The binder, a nanobody, covers a largely helical surface of a bacterial carrier domain-containing protein. Leucine, isoleucine and valine side chains form a hydrophobic patch there, with acidic residues in the helices and loops around it.

Target sequence: MDLEKKMELLSELLELEISDFSPETNLDDLEEWDSLAAISYVVMMDEEFGIVANPDDIKKFKTIQDILDTMN

Starting nanobody: QVQLQESGGGLVQAGGSLRLSCAASERISSFKGVGWYRQAPGKEREFVATILRSGTTIYADSVKGRFTISRDNAKNTVYLQMNSLKPEDTAVYYCAAFLRALGRYYFYWGQGTQVTVSS

The two are predicted to dock like this:
């Protein structure tokens, strides 16, 4: 899956426009990155990538790039 | 409108068990996942467990090995079996259903059921 498609998935998950964030965006600066976004991420990983994500591992993410790096 | 109704809460001694139920007004299979969250006084709401449409179950580290989530599609109900309860498990437990439609993620919440674990 290419970067453009990954960014579209995150745009939907966060309810942000593509222009409102970038791979370098700090998750601490996004009010949209909360406990509900965490479970949305887990669902996305199962459905799009067939991966069982660990909810506790999301606490280690600092930037959007950290999320993108898992979307394989 | 999606409606979720929790039941099964109550007062129990430490080490005891409770089984929570969450009945949905729509088919459970129409959601991407259904799960449980809890909120203790003065604390933020925290994730407890979820069961995804695929059947995959996911647990918070604090409840692994003690809580089991399951579902009965015929009854439109998701269950949380809570064993080896601790005073720290005292909270209002909310059922939550997760839906994705029209490119957006939606969450629906029940009213909550109180679980109180006495020492």
């Amino acid at each position: 899956m290419d970067l453009e498609k990954k960014m579209e998935l995150l745009s939907e998950l966060l309810e942000l426009e593509i222009s409102d964030f970038s791979p370098e965006t700090n998750l601490d600066d996004l009010e949209e990155w909360d406990s509900l976004a965490a479970i949305s991420y887990v669902v996305m990983m199962d459905e799009e990538f067939g991966i069982v994500a660990n909810p506790d591992d999301i606490k280690k993410f600092k930037t959007i790039q950290d999320i993108l790096d898992t979307m394989n | 409108q999606v409606q979720l109704q929790e039941s099964g809460g109550g007062l129990v001694q430490a080490g005891g068990s409770l089984r929570l139920s969450c009945a949905a007004s729509e088919r459970i299979s129409s959601f991407k996942g259904v799960g449980w969250y809890r909120q203790a006084p003065g604390k933020e709401r925290e994730f407890v467990a979820t069961i995804l449409r695929s059947g995959t179950t996911i647990y918070a580290d604090s409840v692994k090995g003690r809580f089991t989530i399951s579902r009965d599609n015929a009854k439109n109900t998701v269950y949380l079996q809570m064993n080896s309860l601790k005073p720290e498990d005292t909270a209002v437990y909310y059922c939550a259903a997760f839906l994705r439609a029209l490119g957006r993620y939606y969450f629906y919440w029940g009213q909550g059921t109180q679980v109180t674990v006495s020492s």

All structures here are computed, and the effect of each mutation is inferred from how a model rates the predicted interface, with nothing measured.

At the start, the binder's CDR3 residues Phe98, Tyr105 and Phe107 lie along the target helix that carries Leu36, Ile39, Ser40 and Val43. In CDR2, Leu52 meets target Asp46, and Ile58 meets target Val42 and Pro55. Binder Lys32, Arg53, Arg100 and Arg104 form salt bridges with target glutamates. Each candidate is compared with the baseline, the best design up to that point.

## Candidate 1: I58V

The predicted outcome of I58V is essentially no change in engagement of the target. Binder Ile58 touches target Val42 and Pro55, while valine, one carbon shorter, reaches only Pro55. Binder Tyr37 gains a contact with target Leu36, which may offset the loss. The baseline keeps isoleucine.

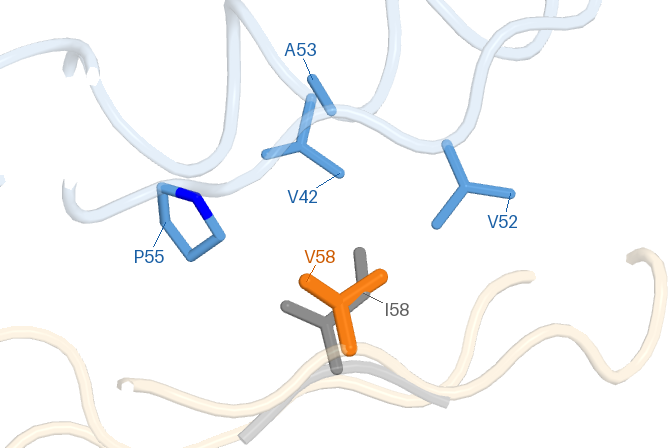
I58V beside target Val42, Val52 and Pro55, with the old side chain gray, the new one orange and target residues blue. These views use one predicted model apiece and draw its polar contacts as dashes; a bond that most other predictions lack is treated as absent in the text.

## Candidate 2: G103L

After G103L, the modelled interface is plausibly as stable as before. This CDR3 glycine only grazes target Glu12. Leucine rests against it, but a hydrocarbon probably gains little beside a charged residue, and binder Ser54 loses its hydrogen bond to target Asp46. The mutation is not kept.

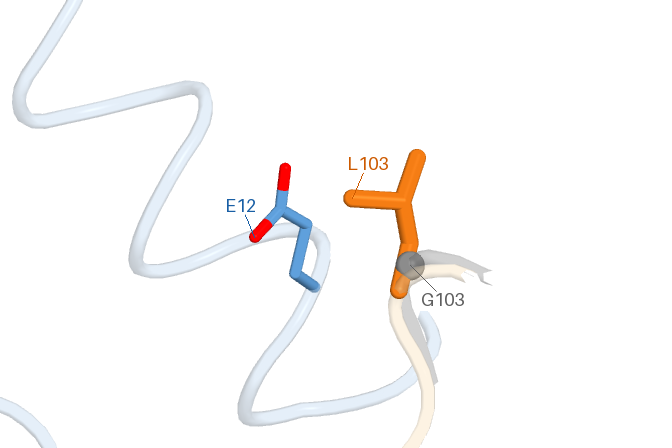
G103L beside target Glu12.

## Candidate 3: L52F and F98Y

Binding after L52F and F98Y is predicted to be weaker. In the baseline, Leu52 lies against target Asp46, and Phe98 against target Ser40 and Val43. Both replacements add bulk, so crowding is possible, but the model cannot place this candidate reliably and neither mutation can be singled out. Both are dropped.

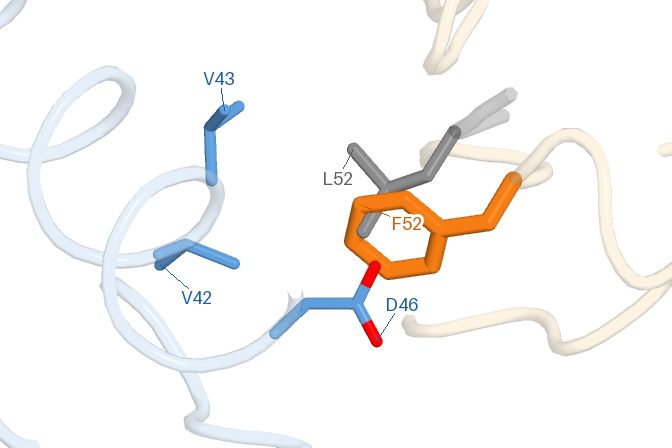
L52F with target Val42, Val43 and Asp46.

## Candidate 4: G103N

Our model suggests that G103N has little effect on recognition of the target. Asparagine, like leucine, makes fuller contact with target Glu12 than glycine does. Since neither a polar nor a nonpolar side chain helps, this contact seems to be worth little. Glycine stays.

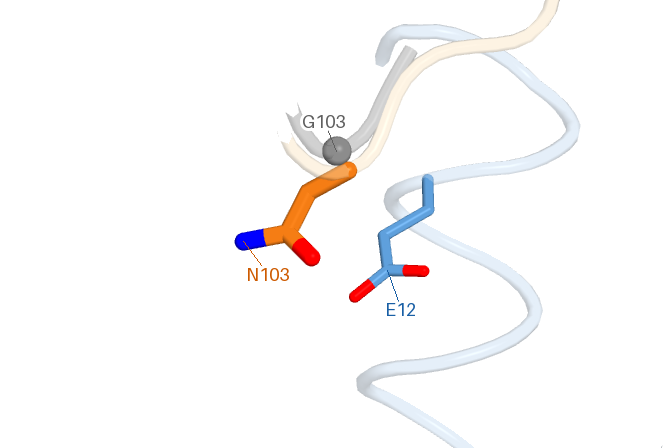
G103N next to target Glu12.

## Candidate 5: L52G

When L52G is introduced into the baseline, predicted binding is greatly weakened. Glycine removes the side chain that lies against target Asp46 and allows the CDR2 backbone more freedom. Either effect could matter, though there is no dependable pose to tell them apart. Leucine is retained.

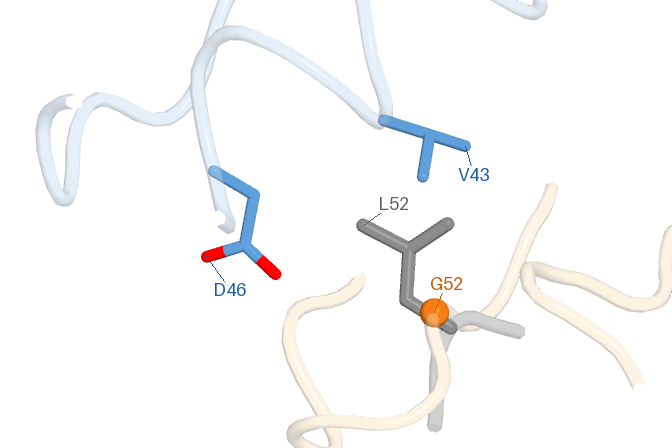
L52G with target Val43 and Asp46.

## Candidate 6: L52H

Against the baseline, L52H is computed to be far worse. Histidine could in principle form a hydrogen bond with target Asp46, yet no convincing complex emerges. Taken with the glycine result, this suggests that binder position 52 depends on leucine's shape and nonpolar character. The baseline is unchanged.

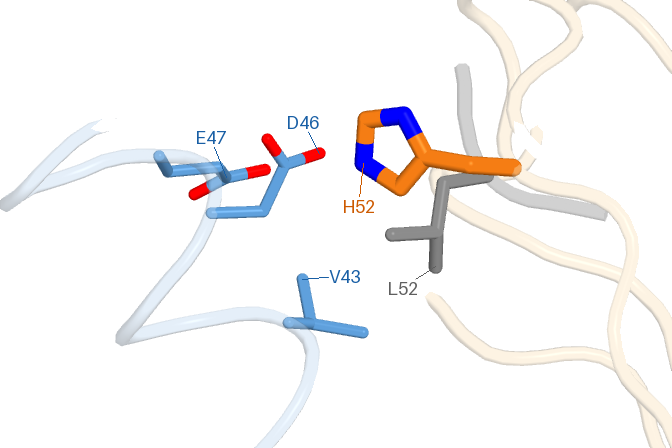
L52H near target Val43, Asp46 and Glu47.

## Candidate 7: F98I

The predicted outcome of F98I is a large improvement in engagement of the target. Phenylalanine contacts target Ser40 and Val43, whereas isoleucine sits against Ile39 and Val43. A compact, branched side chain probably fits these aliphatic neighbours better than a broad ring does. Elsewhere, binder Arg100 gains a salt bridge to target Glu47, and binder Ser54 loses its hydrogen bond to target Asp46. F98I enters the baseline.

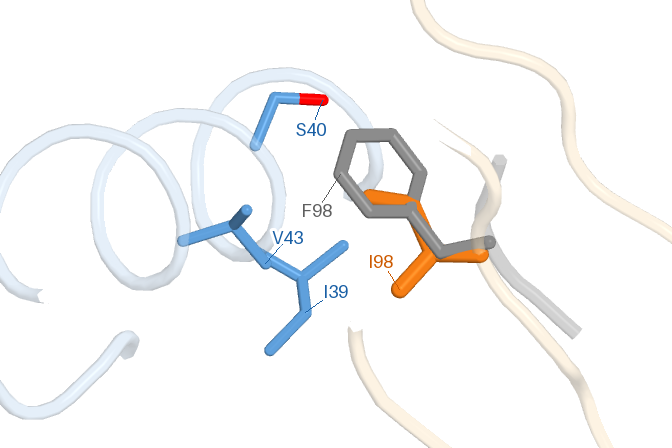
F98I against target Ile39, Ser40 and Val43.

## Candidate 8: Y105R and F107Y

With Y105R and F107Y, the interface is expected to be much less stable. In the baseline, Tyr105 spans target Glu12, Leu13, Ser40 and Val43, and Phe107 covers target Leu36 and Ile39. Adding a charge and a hydroxyl may disturb this largely nonpolar packing, but the new pose is uncertain and the two effects cannot be separated. The pair is set aside.

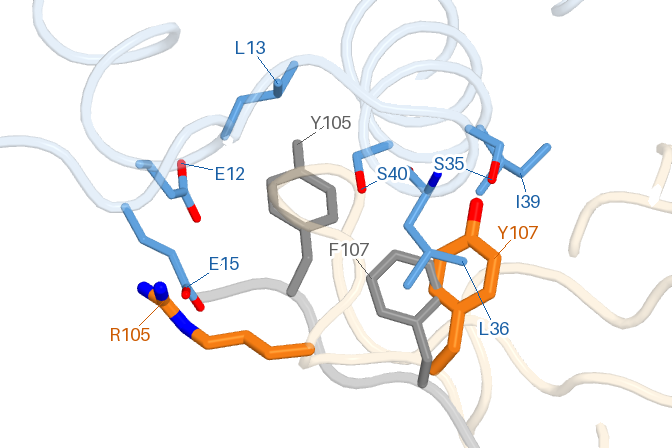
Y105R and F107Y laid onto the earlier design's pose, with target Glu12, Leu13, Glu15, Leu36, Ile39 and Ser40.

## Candidate 9: Y59N and R104P

Predicted binding after Y59N and R104P is much weaker. Position 59, in CDR2, has no lasting contact with the target before or after. In CDR3, proline still touches target Glu15 but cannot form the salt bridge that Arg104 makes with it. Binder Arg100 also loses its bridge to target Glu47, and binder Tyr105 trades target Glu12 for Met44. Lost charge pairing and a constrained loop are plausible causes, although an indirect effect of Y59N is not excluded. Neither mutation is kept.

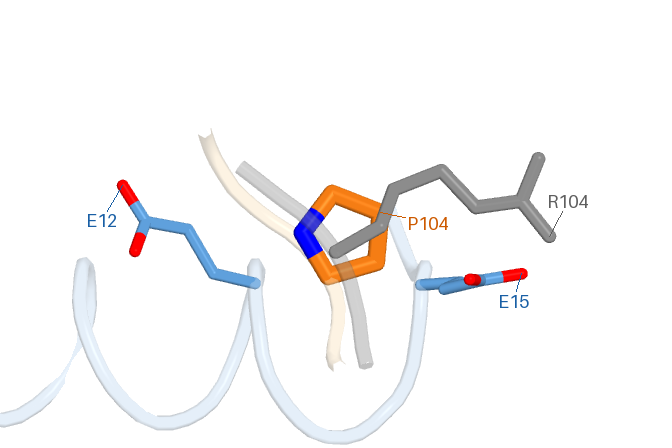
R104P beside target Glu12 and Glu15.

## Candidate 10: I58D

Our model suggests that I58D severely hinders recognition of the target. In the current baseline, Ile58 rests on target Val52 and Pro55. Aspartate would bring a negative charge to a nonpolar spot on an already acidic protein. That is a likely cost, though the model settles on no pose that could show it. The baseline stands.

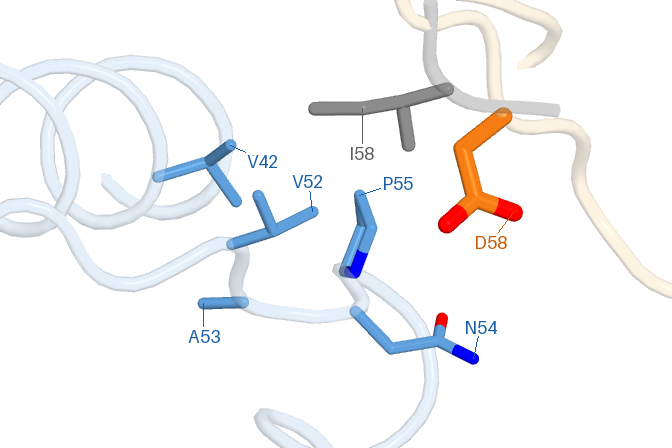
I58D among target Val42, Val52, Asn54 and Pro55.

## Candidate 11: F107V

Introducing F107V weakens predicted binding. The phenylalanine ring covers target Leu36 and Ile39, while valine only just reaches Leu36 and Ser40. Binder Tyr105 again exchanges target Glu12 for Met44. Being hydrophobic is apparently not enough at position 107 if the side chain is too short, and phenylalanine stays.

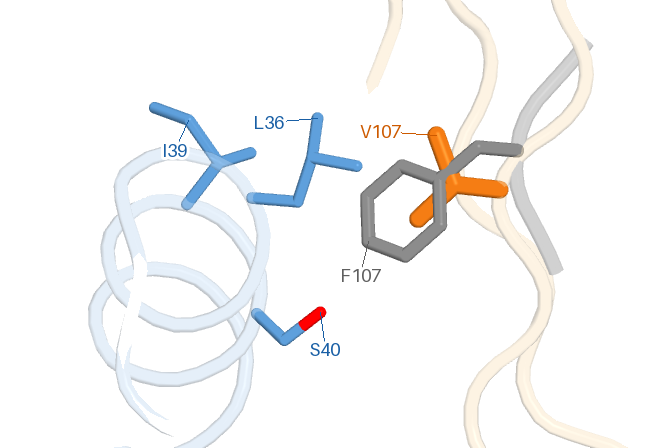
F107V with target Leu36, Ile39 and Ser40.

## Candidate 12: Y105M

Compared with the baseline, Y105M ranks lower in the predictions. Methionine preserves tyrosine's contacts with target Ser40 and Val43 but gives up Glu12 and Leu13. The ring's value may lie in linking two helical stretches of the target, where the slimmer chain touches only one. The mutation is not carried forward.

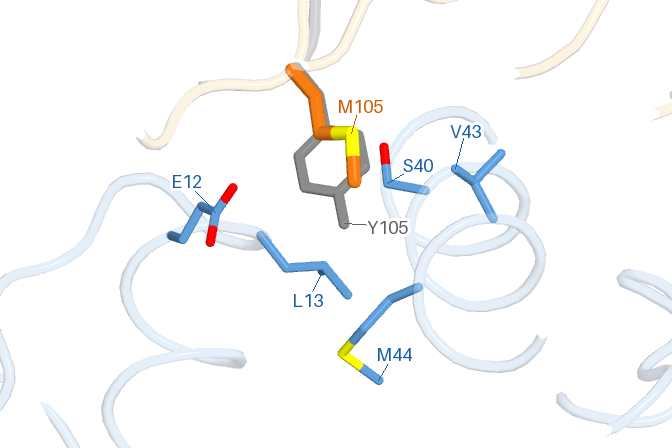
Y105M with target Glu12, Leu13, Ser40, Val43 and Met44.

## Candidate 13: I58P

For engagement of the target, the computed outcome of I58P is an improvement. Isoleucine contacts target Val52 and Pro55, and proline contacts Val42 and Pro55. The binder's framework Tyr37 now rests on target Leu36 and forms hydrogen bonds to the backbone of target Ser35 and Ile39, while binder Ile98 loses touch with target Val43. Proline keeps the site nonpolar, and its rigid ring may seat the binder so that the framework contributes more. I58P joins F98I in the baseline.

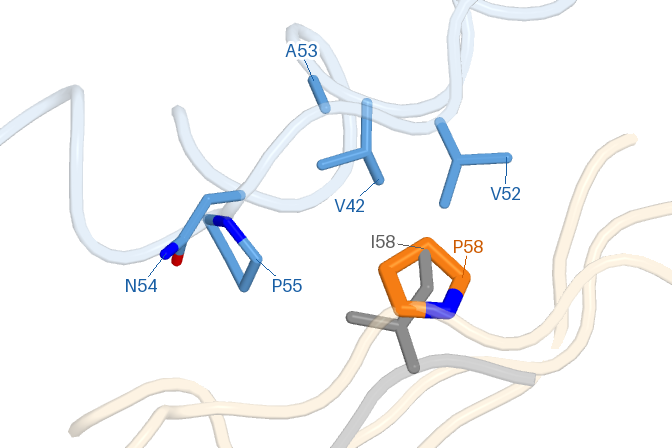
I58P near target Val42, Val52 and Pro55.

## Candidate 14: F107H

The modelled interface after F107H is about as stable as before. Histidine exchanges phenylalanine's contact with target Ile39 for a hydrogen bond to Ser40. Meanwhile binder Thr50 picks up target Ile39, and binder Ile98 loses target Ser40. A polar ring thus seems able to compensate for lost packing in a way that valine cannot. With no net gain, Phe107 remains.

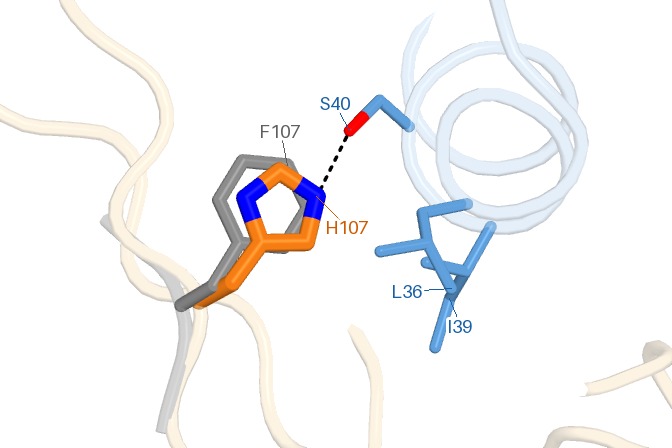
F107H beside target Leu36, Ile39 and Ser40.

## Candidate 15: T56N and Y105R

Binding after T56N and Y105R is predicted to be stronger. In CDR2, Asn56 keeps threonine's contact with target Val52 and adds a hydrogen bond to target Asp46. In CDR3, Arg105 leaves the tyrosine's site for target Glu15, where it forms a salt bridge and a backbone hydrogen bond.

Other contacts shift as well. Binder Leu102 lies on the patch that tyrosine vacates and gains a backbone hydrogen bond to target Glu12. Binder Phe47 gains contact with target Val42, and binder Arg53 pairs with target Glu47, while binder Arg100 loses its bridges to target Glu12, Glu47 and Glu48.

Both mutations are carried forward, but neither can take the credit alone. Recall that Y105R fares very badly alongside F107Y on an earlier baseline, so it should not be read as a general gain.

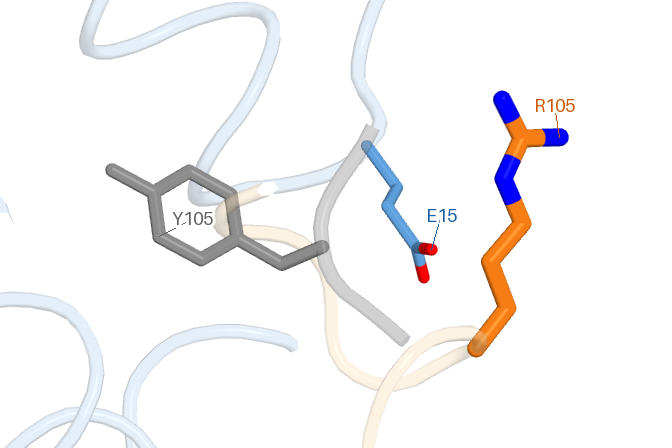
Y105R with target Glu15, the old binder laid onto the new pose.

## Candidate 16: P58V and L102G

Our model suggests that P58V with L102G greatly hinders recognition of the target. Valine keeps proline's contact with target Val42 and also touches Pro55. Glycine, however, makes no persistent contact where Leu102 covers target Glu12, Leu13, Ser40, Val43 and Met44.

The binder's framework also loses hydrogen bonds from Tyr37 and Arg45 to target Leu36 and Ser35, and Phe47 parts from target Val42. New contacts from binder Asp61 to target Asp56 and from binder Arg100 to target Glu12 do not make up the difference. Losing the leucine is a plausible main cause, but neither mutation is tested alone. Both are dropped.

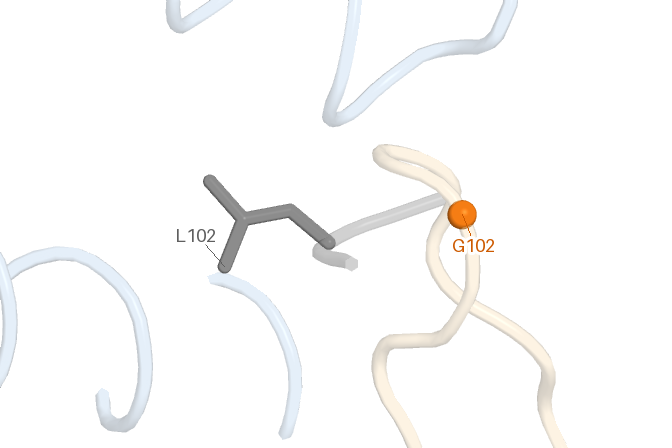
L102G, the old binder laid onto the new pose, with no target residue close enough to be drawn.

## What the predictions favor

The best design overall is candidate 15, which carries T56N, I58P, F98I and Y105R. It ranks far above the start, and its interface is predicted with confidence.

Final nanobody: QVQLQESGGGLVQAGGSLRLSCAASERISSFKGVGWYRQAPGKEREFVATILRSGNTPYADSVKGRFTISRDNAKNTVYLQMNSLKPEDTAVYYCAAILRALGRRYFYWGQGTQVTVSS

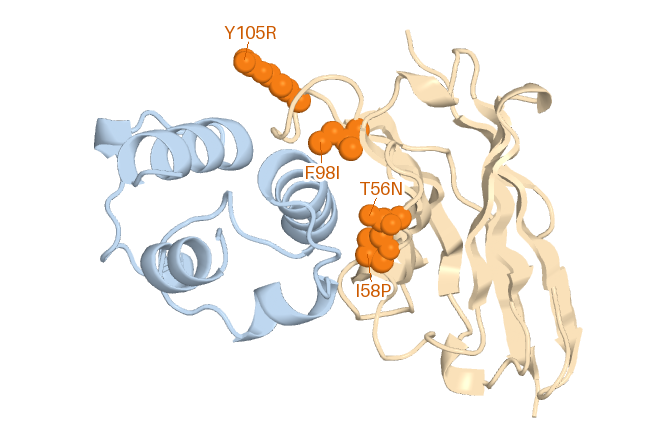
The whole final complex, with the target pale blue, the binder pale orange and side chains that differ from the start as orange spheres.

Over the target's hydrophobic patch, the predictions favor nonpolar side chains of well-matched size. On the binder, that means leucine at 52 and 102, isoleucine in preference to phenylalanine at 98, and proline at 58. Position 107 does best with a ring, either phenylalanine or histidine, and the framework aromatics Tyr37, Phe47 and Trp109 complete the cover.

Around the patch, the favored design offers positive charges and hydrogen bond donors. Binder Lys32 and Arg53 pair with target Glu47, Arg104 with target Asp34, and Arg105 with target Glu15, while Ser54 and Asn56 bond to target Asp46. Asn56 and Arg105 are supported only as a pair, and position 103 tolerates both replacements tried.

The predictions argue against glycine or histidine at 52, aspartate at 58, methionine at 105 and valine at 107. Glycine at 102 and proline at 104 are also best avoided, though the evidence against each comes from a double mutation.